# Mutating a minibinder against Sm D2

The target was small nuclear ribonucleoprotein Sm D2, from amniotes.

Target sequence: MSLLNKPKSEMTPEELQKREKEEFNMGPLSVLTQSVKNNTQVLINCRNNKKLLGRVKAFDRHCNMVLENVKEMWTEVPKSGKGKKKSKPVNKDRYISKMFLRGDSVIVVLRNPLIAGK

Starting binder: PSQKEVERSVDAWLDFLEKGPAKAGAAVLFMISTIFEKHKLSKKMREKALSKVKKFLESNRFKNLPKELREQFLEHFEKWMSFIEDQDEADQ

The predicted pose of the binder on its target:
């Protein structure tokens, strides 16, 4: 970290705490840490328009992660070109027992505010 | 889940849309959309949700998002609106 070339040793305890608190509240690392620690689910928005709901087993600072009990979710809009009255989107999902997710595929990670266990 | 639990879930996601990071918006609206697909919400809740989501759409927070996130959000919004319209029609 180089904040205007200021070393961490020159930051006050309040500056360090505020910086860490903001990263914890806003950064995906804090949500991932809590998922591993408390075995709680996270919701991950991925670049392929898929959403993942699962538990984090392990992760690194680049958001590469091993996920378990993953519900992969997306939306499809059925289109039959002829005679359709109104296209209704259908939400789809599938179960993945364990998967590796590259950090560069992650747009955002957030805690599920309804920790329902589904 | 009970109707009460469903509407509390929608409130929680709406509050997160308003107060949380803007980058989460597309994922939040997707989750709201899944709830509306599976459950009929009260008219009051539908009106509240539409108001809050449109407010986000008009905000600088939304307009300053990366193009990818704006496009995802708009896609989810269009799909969500179809569920709202179906529920509004069912009330008549």
């Amino acid at each position: 970290m180089s904040l205007l070339n200021k070393p961490k040793s020159e930051m006050t305890p309040e500056e360090l705490q505020k910086r860490e608190k903001e990263e914890f509240n806003m950064g995906p690392l804090s949500v991932l840490t809590q998922s591993v620690k408390n075995n709680t689910q996270v919701l991950i928005n991925c670049r392929n328009n898929k959403k993942l709901l699962g538990r984090v087993k392990a992760f690194d600072r680049h958001c590469n992660m091993v996920l378990e009990n993953v519900k992969e979710m997306w939306t499809e809009v059925p289109k039959s070109g002829k005679g359709k009255k109104k296209s209704k989107p259908v939400n789809k999902d599938r179960y993945i027992s364990k998967m590796f997710l590259r950090g560069d595929s992650v747009i955002v990670v957030l805690r599920n505010p309804l920790i329902a266990g589904k | 889940p009970s109707q009460k639990e469903v509407e509390r879930s929608v409130d929680a996601w709406l509050d997160f849309l308003e107060k949380g990071p803007a980058k989460a918006g597309a994922a939040v609206l997707f989750m709201i959309s899944t709830i509306f697909e599976k459950h009929k919400l009260s008219k009051k809740m539908r009106e509240k949700a539409l108001s809050k989501v449109k407010k986000f759409l008009e905000s600088n927070r939304f307009k300053n998002l990366p193009k990818e996130l704006r496009e995802q959000f708009l896609e989810h919004f269009e799909k969500w609106m179809s569920f709202i319209e179906d529920q509004d029609e069912a009330d008549q």

Nothing here was measured at the bench: all structures and effects on binding are a model's predictions.

## 1. Phenylalanine 30 to glycine

The first candidate changed binder phenylalanine 30 to glycine and was predicted to be strongly deleterious relative to the starting design, which served as the reference. Phe30, on helix 2, had rested against target Lys51, Met73 and Trp74. Without it, the binder could not be placed on the target with confidence. Glycine has no side chain and tends to destabilize helices, so the mutation probably cost both packing and local structure.

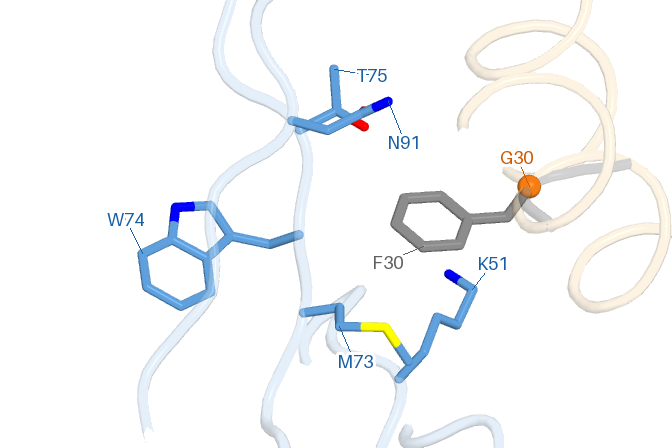
Phenylalanine 30 (gray) to glycine (orange), overlaid on the reference pose, with target residues including Lys51, Met73 and Trp74 in blue. These views use one predicted model apiece and draw its polar contacts as dashes; the discussion ignores those that don't recur across predictions.

## 2. Alanine 26 to tryptophan

Mutating alanine 26 to tryptophan, also on binder helix 2, was predicted to be highly deleterious. The alanine had only grazed target Asn45 and Lys51, and the candidate yielded no reliable complex. A light contact need not mean spare room: the large indole ring may have kept the helix from settling against the target's strands.

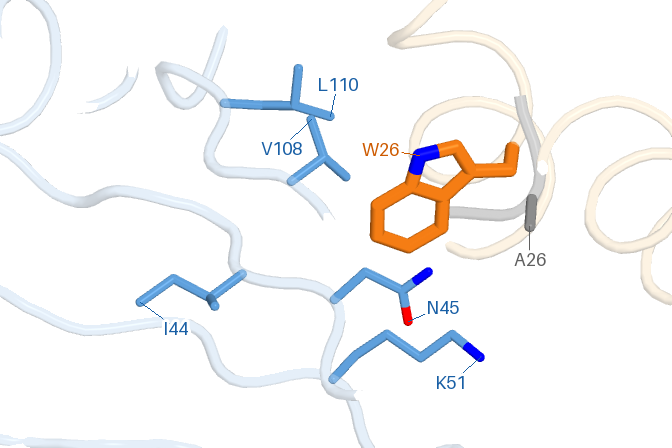
Alanine 26 to tryptophan, with target Asn45, Lys51, Val108 and Leu110.

## 3. Serine 33 to arginine

Changing serine 33 to arginine had a large deleterious effect in the prediction. This helix 2 serine had sat just within reach of target Asn91, and with arginine the binder's placement became uncertain. A long, positively charged side chain was perhaps hard to accommodate there, though no dependable structure showed why.

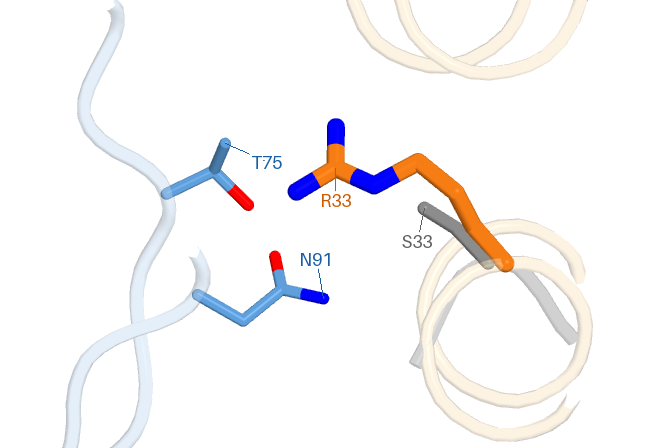
Serine 33 to arginine, superimposed on the reference pose beside target Thr75 and Asn91.

## 4. Phenylalanine 30 to valine and phenylalanine 83 to tyrosine

This candidate combined phenylalanine 30 to valine with phenylalanine 83 to tyrosine, and was predicted to be severely deleterious. In the reference, binder Phe30 covered target Lys51, Met73 and Trp74, while Phe83 on helix 5 lay against target Pro89. No convincing binding mode emerged for the double mutant. Valine is shorter than phenylalanine and less comfortable in a helix, which made it a plausible cause, but this candidate alone could not separate the mutations.

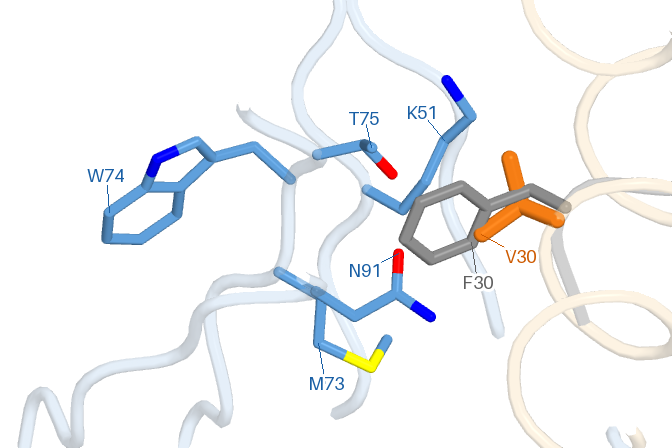
Phenylalanine 30 to valine, overlaid on the reference pose with target Lys51, Met73 and Trp74.

## 5. Glutamine 72 to serine

On binder helix 5, glutamine 72 to serine was predicted to be strongly deleterious. Gln72 had formed a hydrogen bond with target Asn45, and the candidate had no well-defined position on the target. Serine is polar too, but was probably too short to span the same gap. The starting design remained the reference.

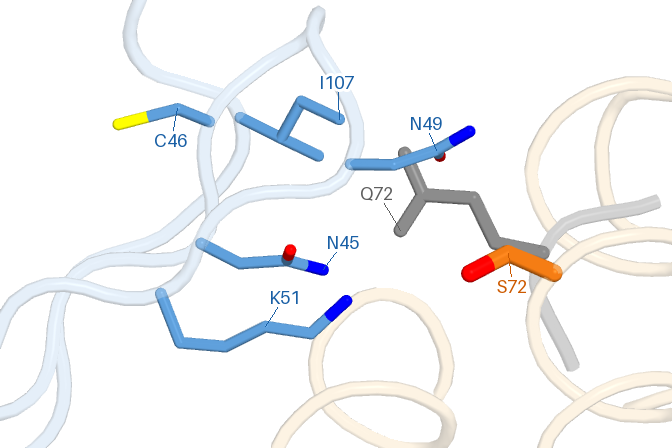
Glutamine 72 to serine, near target Asn45, Asn49 and Lys51.

## 6. Glutamate 37 to glutamine

On binder helix 2, glutamate 37 to glutamine was predicted to be strongly beneficial. Glu37 had touched target Asn91 and hydrogen-bonded to both its backbone and its side chain. Gln37 kept the backbone bond and nestled against target Val90 as well as Asn91. Elsewhere, binder Ala27, Phe30 and Ser82 picked up contacts with target Lys51, Asn91 and Pro89, respectively, while binder Trp13 lost target Asn112.

An amide can both donate and accept hydrogen bonds, and costs less to remove from water than a carboxylate, which may explain why it suited this strand. The candidate became the reference.

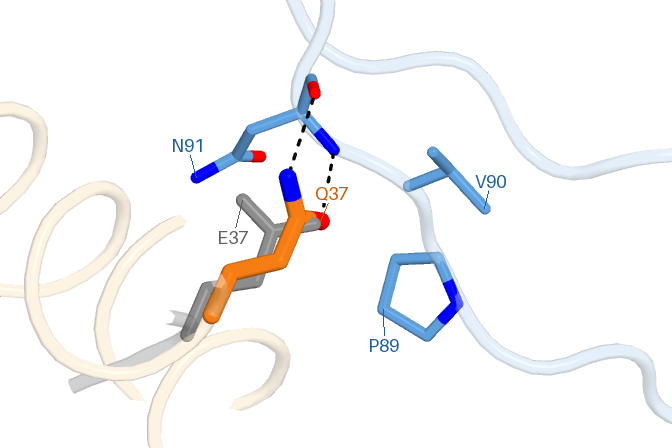
Glutamate 37 to glutamine, alongside target Pro89, Val90 and Asn91.

## 7. Aspartate 11 to asparagine and phenylalanine 16 to isoleucine

Together, aspartate 11 to asparagine and phenylalanine 16 to isoleucine were predicted to be beneficial. Both lay on binder helix 1. Position 11 made no lasting target contact in either form, and Ile16 touched target Leu110 and Pro113 just as Phe16 had. The differences appeared elsewhere: binder Ala12 met target Pro113, binder Ala27 met target Asn45, and binder Gln72 hydrogen-bonded to target Lys51, while binder Trp13 parted from target Leu114.

A smaller hydrophobic residue might have let the helices settle closer, but neither mutation could be credited individually. Both were carried into the new reference.

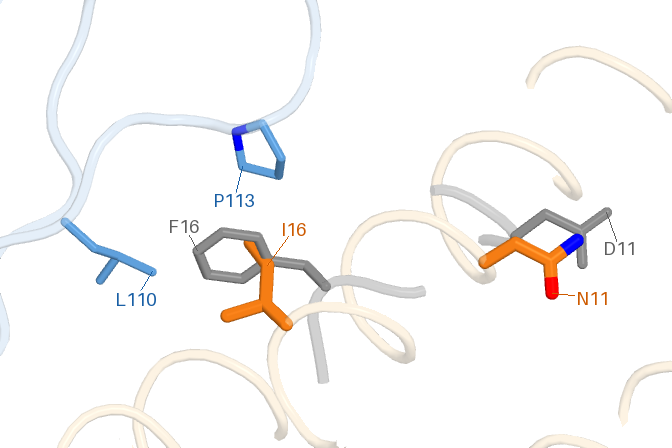
Phenylalanine 16 to isoleucine and aspartate 11 to asparagine, with target Leu110 and Pro113.

## 8. Alanine 12 to glycine and serine 82 to asparagine

Pairing alanine 12 to glycine with serine 82 to asparagine was predicted to be deleterious. On helix 1, Gly12 gave up the alanine's contact with target Pro113. On helix 5, Asn82 leaned on target Pro89, which the serine had only brushed, and binder Lys38 gained a salt bridge to target Asp93. Losing a methyl group and loosening helix 1 may have outweighed those gains, although the asparagine could also have contributed.

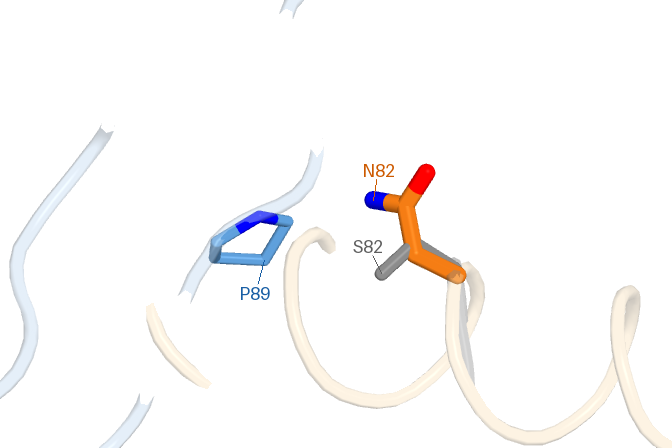
Serine 82 to asparagine, next to target Pro89.

## 9. Tryptophan 13 to leucine

The prediction for tryptophan 13 to leucine was deleterious. From helix 1, the tryptophan had spanned target Leu43, in a strand, and Pro113, in a loop. Leucine reached only the loop, at Pro113 and Leu114. Binder Ala12 and Ile16 also lost their respective contacts with target Pro113 and Leu110, and a new salt bridge from binder Lys38 to target Asp93 did not compensate. The broad ring seemed to help seat the whole stretch of helix.

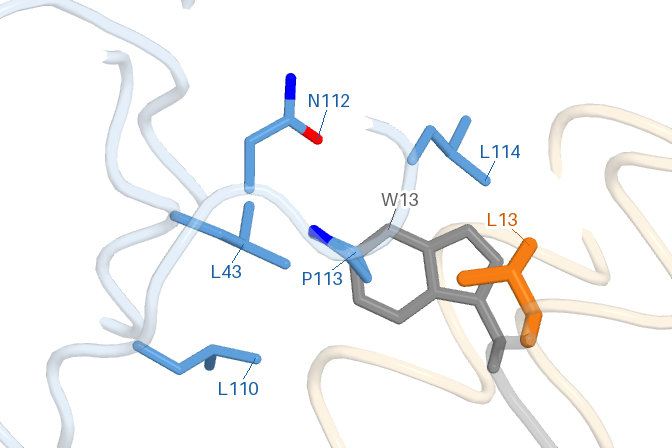
Tryptophan 13 to leucine, among target Leu43, Leu110, Pro113 and Leu114.

## 10. Alanine 27 to leucine

Enlarging alanine 27 to leucine on helix 2 was predicted to be neutral. Leucine retained the contacts with target Leu43 and Asn45 and extended to Lys51 and Leu110. However, binder Ala12 lost target Pro113, binder Ile16 lost target Leu110, and binder Gln72 no longer bonded to target Lys51. The extra bulk apparently gained its packing at the expense of other residues, and the reference kept alanine.

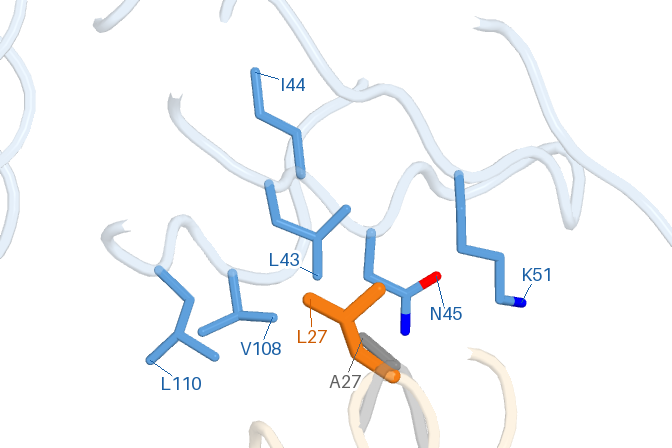
Alanine 27 to leucine, facing target Leu43, Asn45, Lys51 and Leu110.

## 11. Histidine 76 to aspartate

Histidine 76 to aspartate, on helix 5, came out as deleterious in the prediction. His76 had both lain against target Lys51 and hydrogen-bonded to it, whereas Asp76 formed a salt bridge. Binder Gln72 traded its bond to that lysine for contact with target Asn49, and binder Pro21 replaced Ile16 against target Leu110. Pairing opposite charges looks attractive, but water competes for both partners, and the bridge was probably worth less than the interactions it displaced.

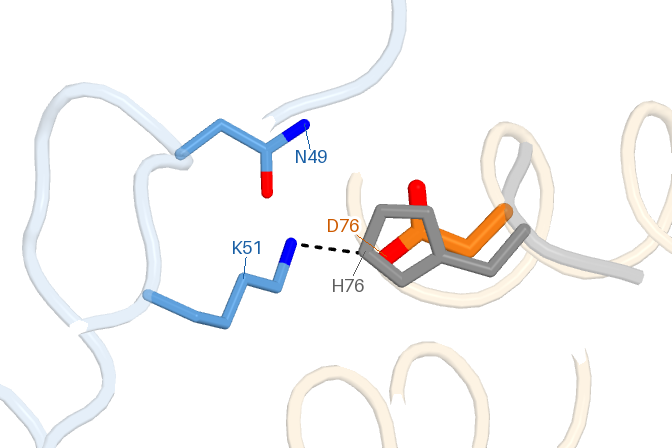
Histidine 76 to aspartate, with target Asn49 and Lys51.

## 12. Phenylalanine 83 to tyrosine

Made on its own, phenylalanine 83 to tyrosine was predicted to be beneficial. Phe83 had rested on target Pro89 and Asn91, while Tyr83 instead hydrogen-bonded to the Pro89 backbone. One turn away on helix 5, Lys79 gained packing and a hydrogen bond with target Asn91. The added hydroxyl plausibly anchored the helix to an available carbonyl in the target's loop.

This also pointed to valine 30 as the likely problem in candidate 4, although the surrounding sequence had since changed. Tyr83 joined the reference.

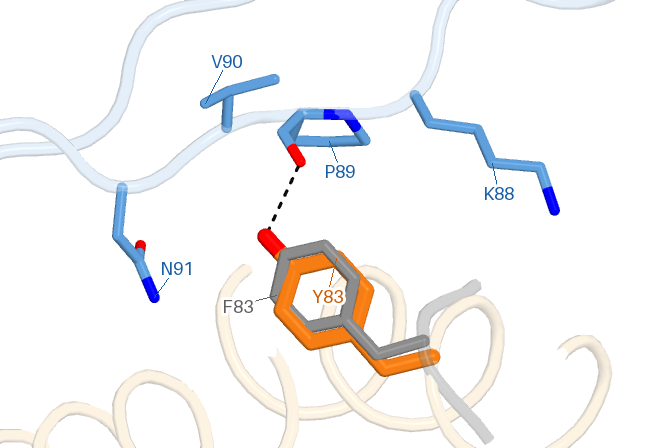
Phenylalanine 83 to tyrosine, beside target Lys88, Pro89, Val90 and Asn91.

## 13. Serine 33 to aspartate and lysine 79 to glutamine

Serine 33 to aspartate and lysine 79 to glutamine were jointly predicted to be neutral. Binder Asp33 preserved the hydrogen bond that Ser33 by now made to target Asn91. Binder Gln79 stayed against target Pro89 but lost the lysine's bonds to target Thr75 and Asn91. Meanwhile, binder Thr34 and Gln37 gained hydrogen bonds to that asparagine, and binder His76 lost its packing against target Lys51. Gains and losses may have cancelled, and neither mutation was retained.

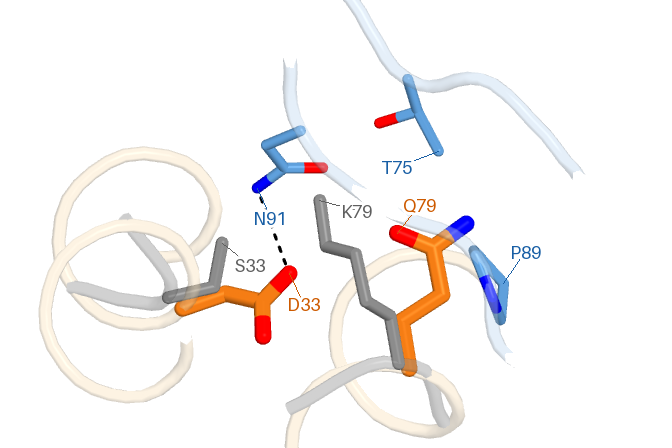
Lysine 79 to glutamine and serine 33 to aspartate, around target Thr75, Pro89 and Asn91.

## 14. Glutamine 72 to tyrosine

For glutamine 72 to tyrosine, the predicted effect was highly deleterious. Binder Gln72 had linked target Asn45 and Lys51 through hydrogen bonds. Tyrosine kept the Lys51 bond and reached target Ile107, but let go of Asn45. Farther along helix 5, Lys79 lost its bonds to target Thr75 and Asn91. Taken with the serine result, this suggested that the site needed an amide at glutamine's length to engage Asn45.

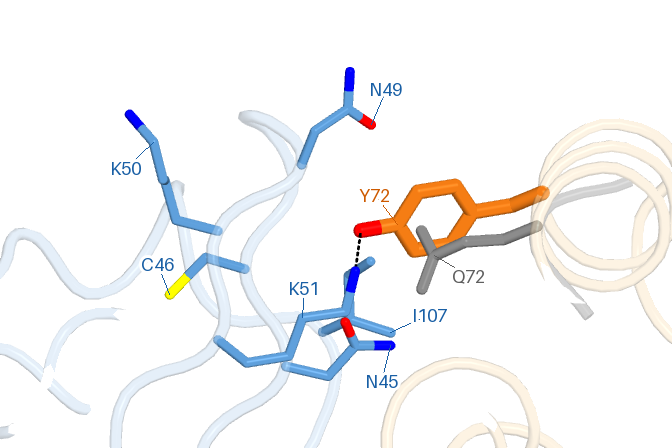
Glutamine 72 to tyrosine, with target Asn45, Lys51 and Ile107.

## 15. Glutamate 68 to aspartate

Shortening glutamate 68 to aspartate on helix 5 was predicted to be neutral, leaving the reference unchanged. The salt bridge to target Arg47 disappeared and Asp68 found no stable partner, while binder Gln72 added a hydrogen bond to target Asn49. Either the bridge to this loop contributed little, or the new bond made up for it.

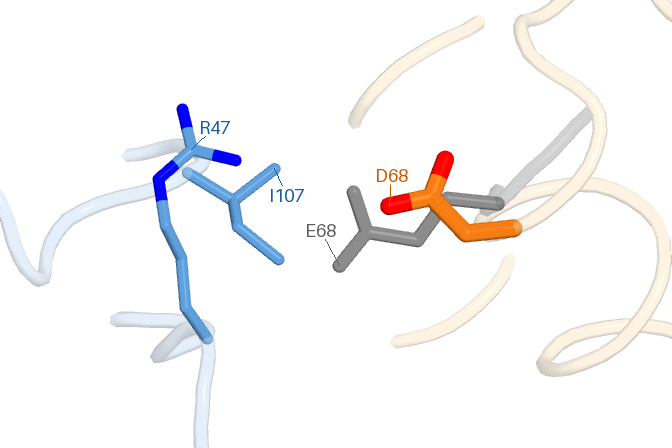
Glutamate 68 to aspartate, near target Arg47 and Ile107.

## 16. Glutamine 37 to phenylalanine

Mutating glutamine 37 to phenylalanine was predicted to be severely deleterious. Binder Gln37 had lain against target Asn91 and bonded to its backbone, and without it the model found no trustworthy arrangement of the complex. A phenyl ring cannot supply that hydrogen bond, and its bulk may also have crowded the strand.

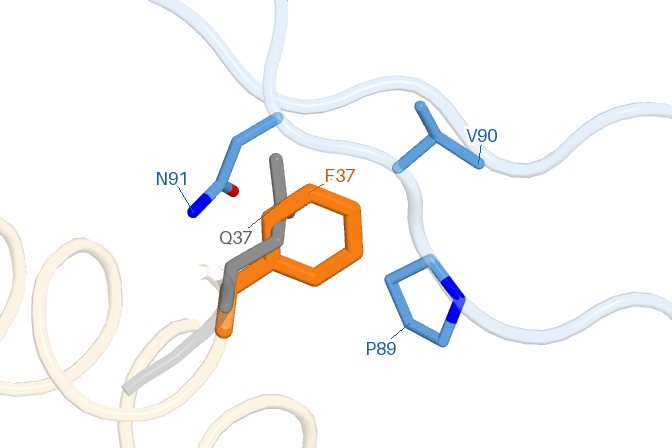
Glutamine 37 to phenylalanine, with target Pro89, Val90 and Asn91.

## 17. Serine 33 to asparagine

The candidate carrying serine 33 to asparagine was predicted to be strongly deleterious. Binder Asn33 lost the serine's hydrogen bond to target Asn91. Binder Thr34 also came away from that residue, binder Gln37 switched from its backbone to its side chain, and binder Tyr83 lost its bond to the backbone of target Pro89. Since the similarly sized aspartate had been tolerated alongside Gln79, size alone seemed a poor explanation. Keeping the bond to Asn91 and the network around it probably mattered more.

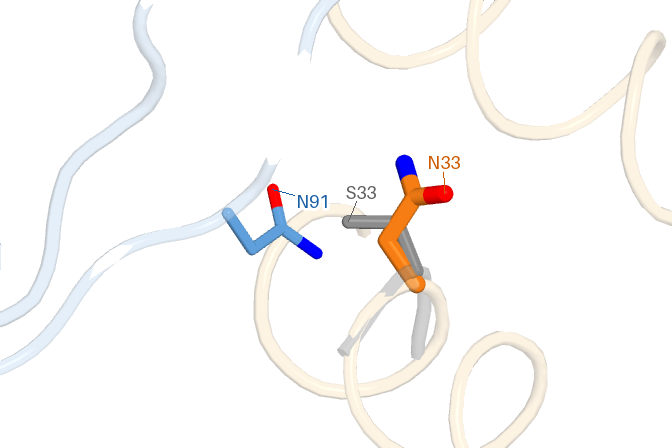
Serine 33 to asparagine, opposite target Asn91.

## What the predictions favored

The best design overall was candidate 12, predicted to be far better than the start. It carried aspartate 11 to asparagine, phenylalanine 16 to isoleucine, glutamate 37 to glutamine and phenylalanine 83 to tyrosine.

Final binder: PSQKEVERSVNAWLDILEKGPAKAGAAVLFMISTIFQKHKLSKKMREKALSKVKKFLESNRFKNLPKELREQFLEHFEKWMSYIEDQDEADQ

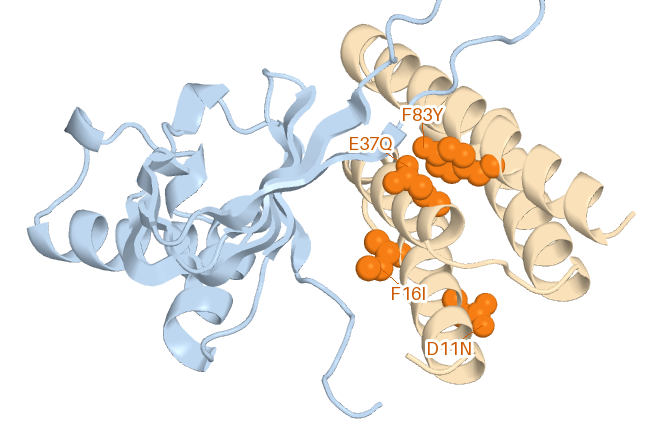
The final complex, with the target in pale blue, the binder in pale orange and side chains that differ from the start as orange spheres.

The predictions favored large aromatic residues at binder positions 13 and 30: tryptophan across target Leu43 and Pro113, and phenylalanine over target Lys51, Met73 and Trp74. Around these, they favored polar side chains of the right reach. Binder Gln37 and Tyr83 bonded to the target backbone at Asn91 and Pro89, binder Ser33 engaged target Asn91, and binder Gln72 and His76 held the target's Asn45 and Lys51 patch.

The changes to avoid were shrinking those aromatic residues, adding a bulky ring at binder positions 26, 37 or 72, shortening Gln72, and putting arginine or asparagine at position 33. Extra packing at position 27 and a salt bridge from position 76 brought no predicted advantage. As modelled, Sm D2 preferred a binder that kept its aromatic packing intact and met the target's backbone with uncharged, hydrogen-bonding side chains.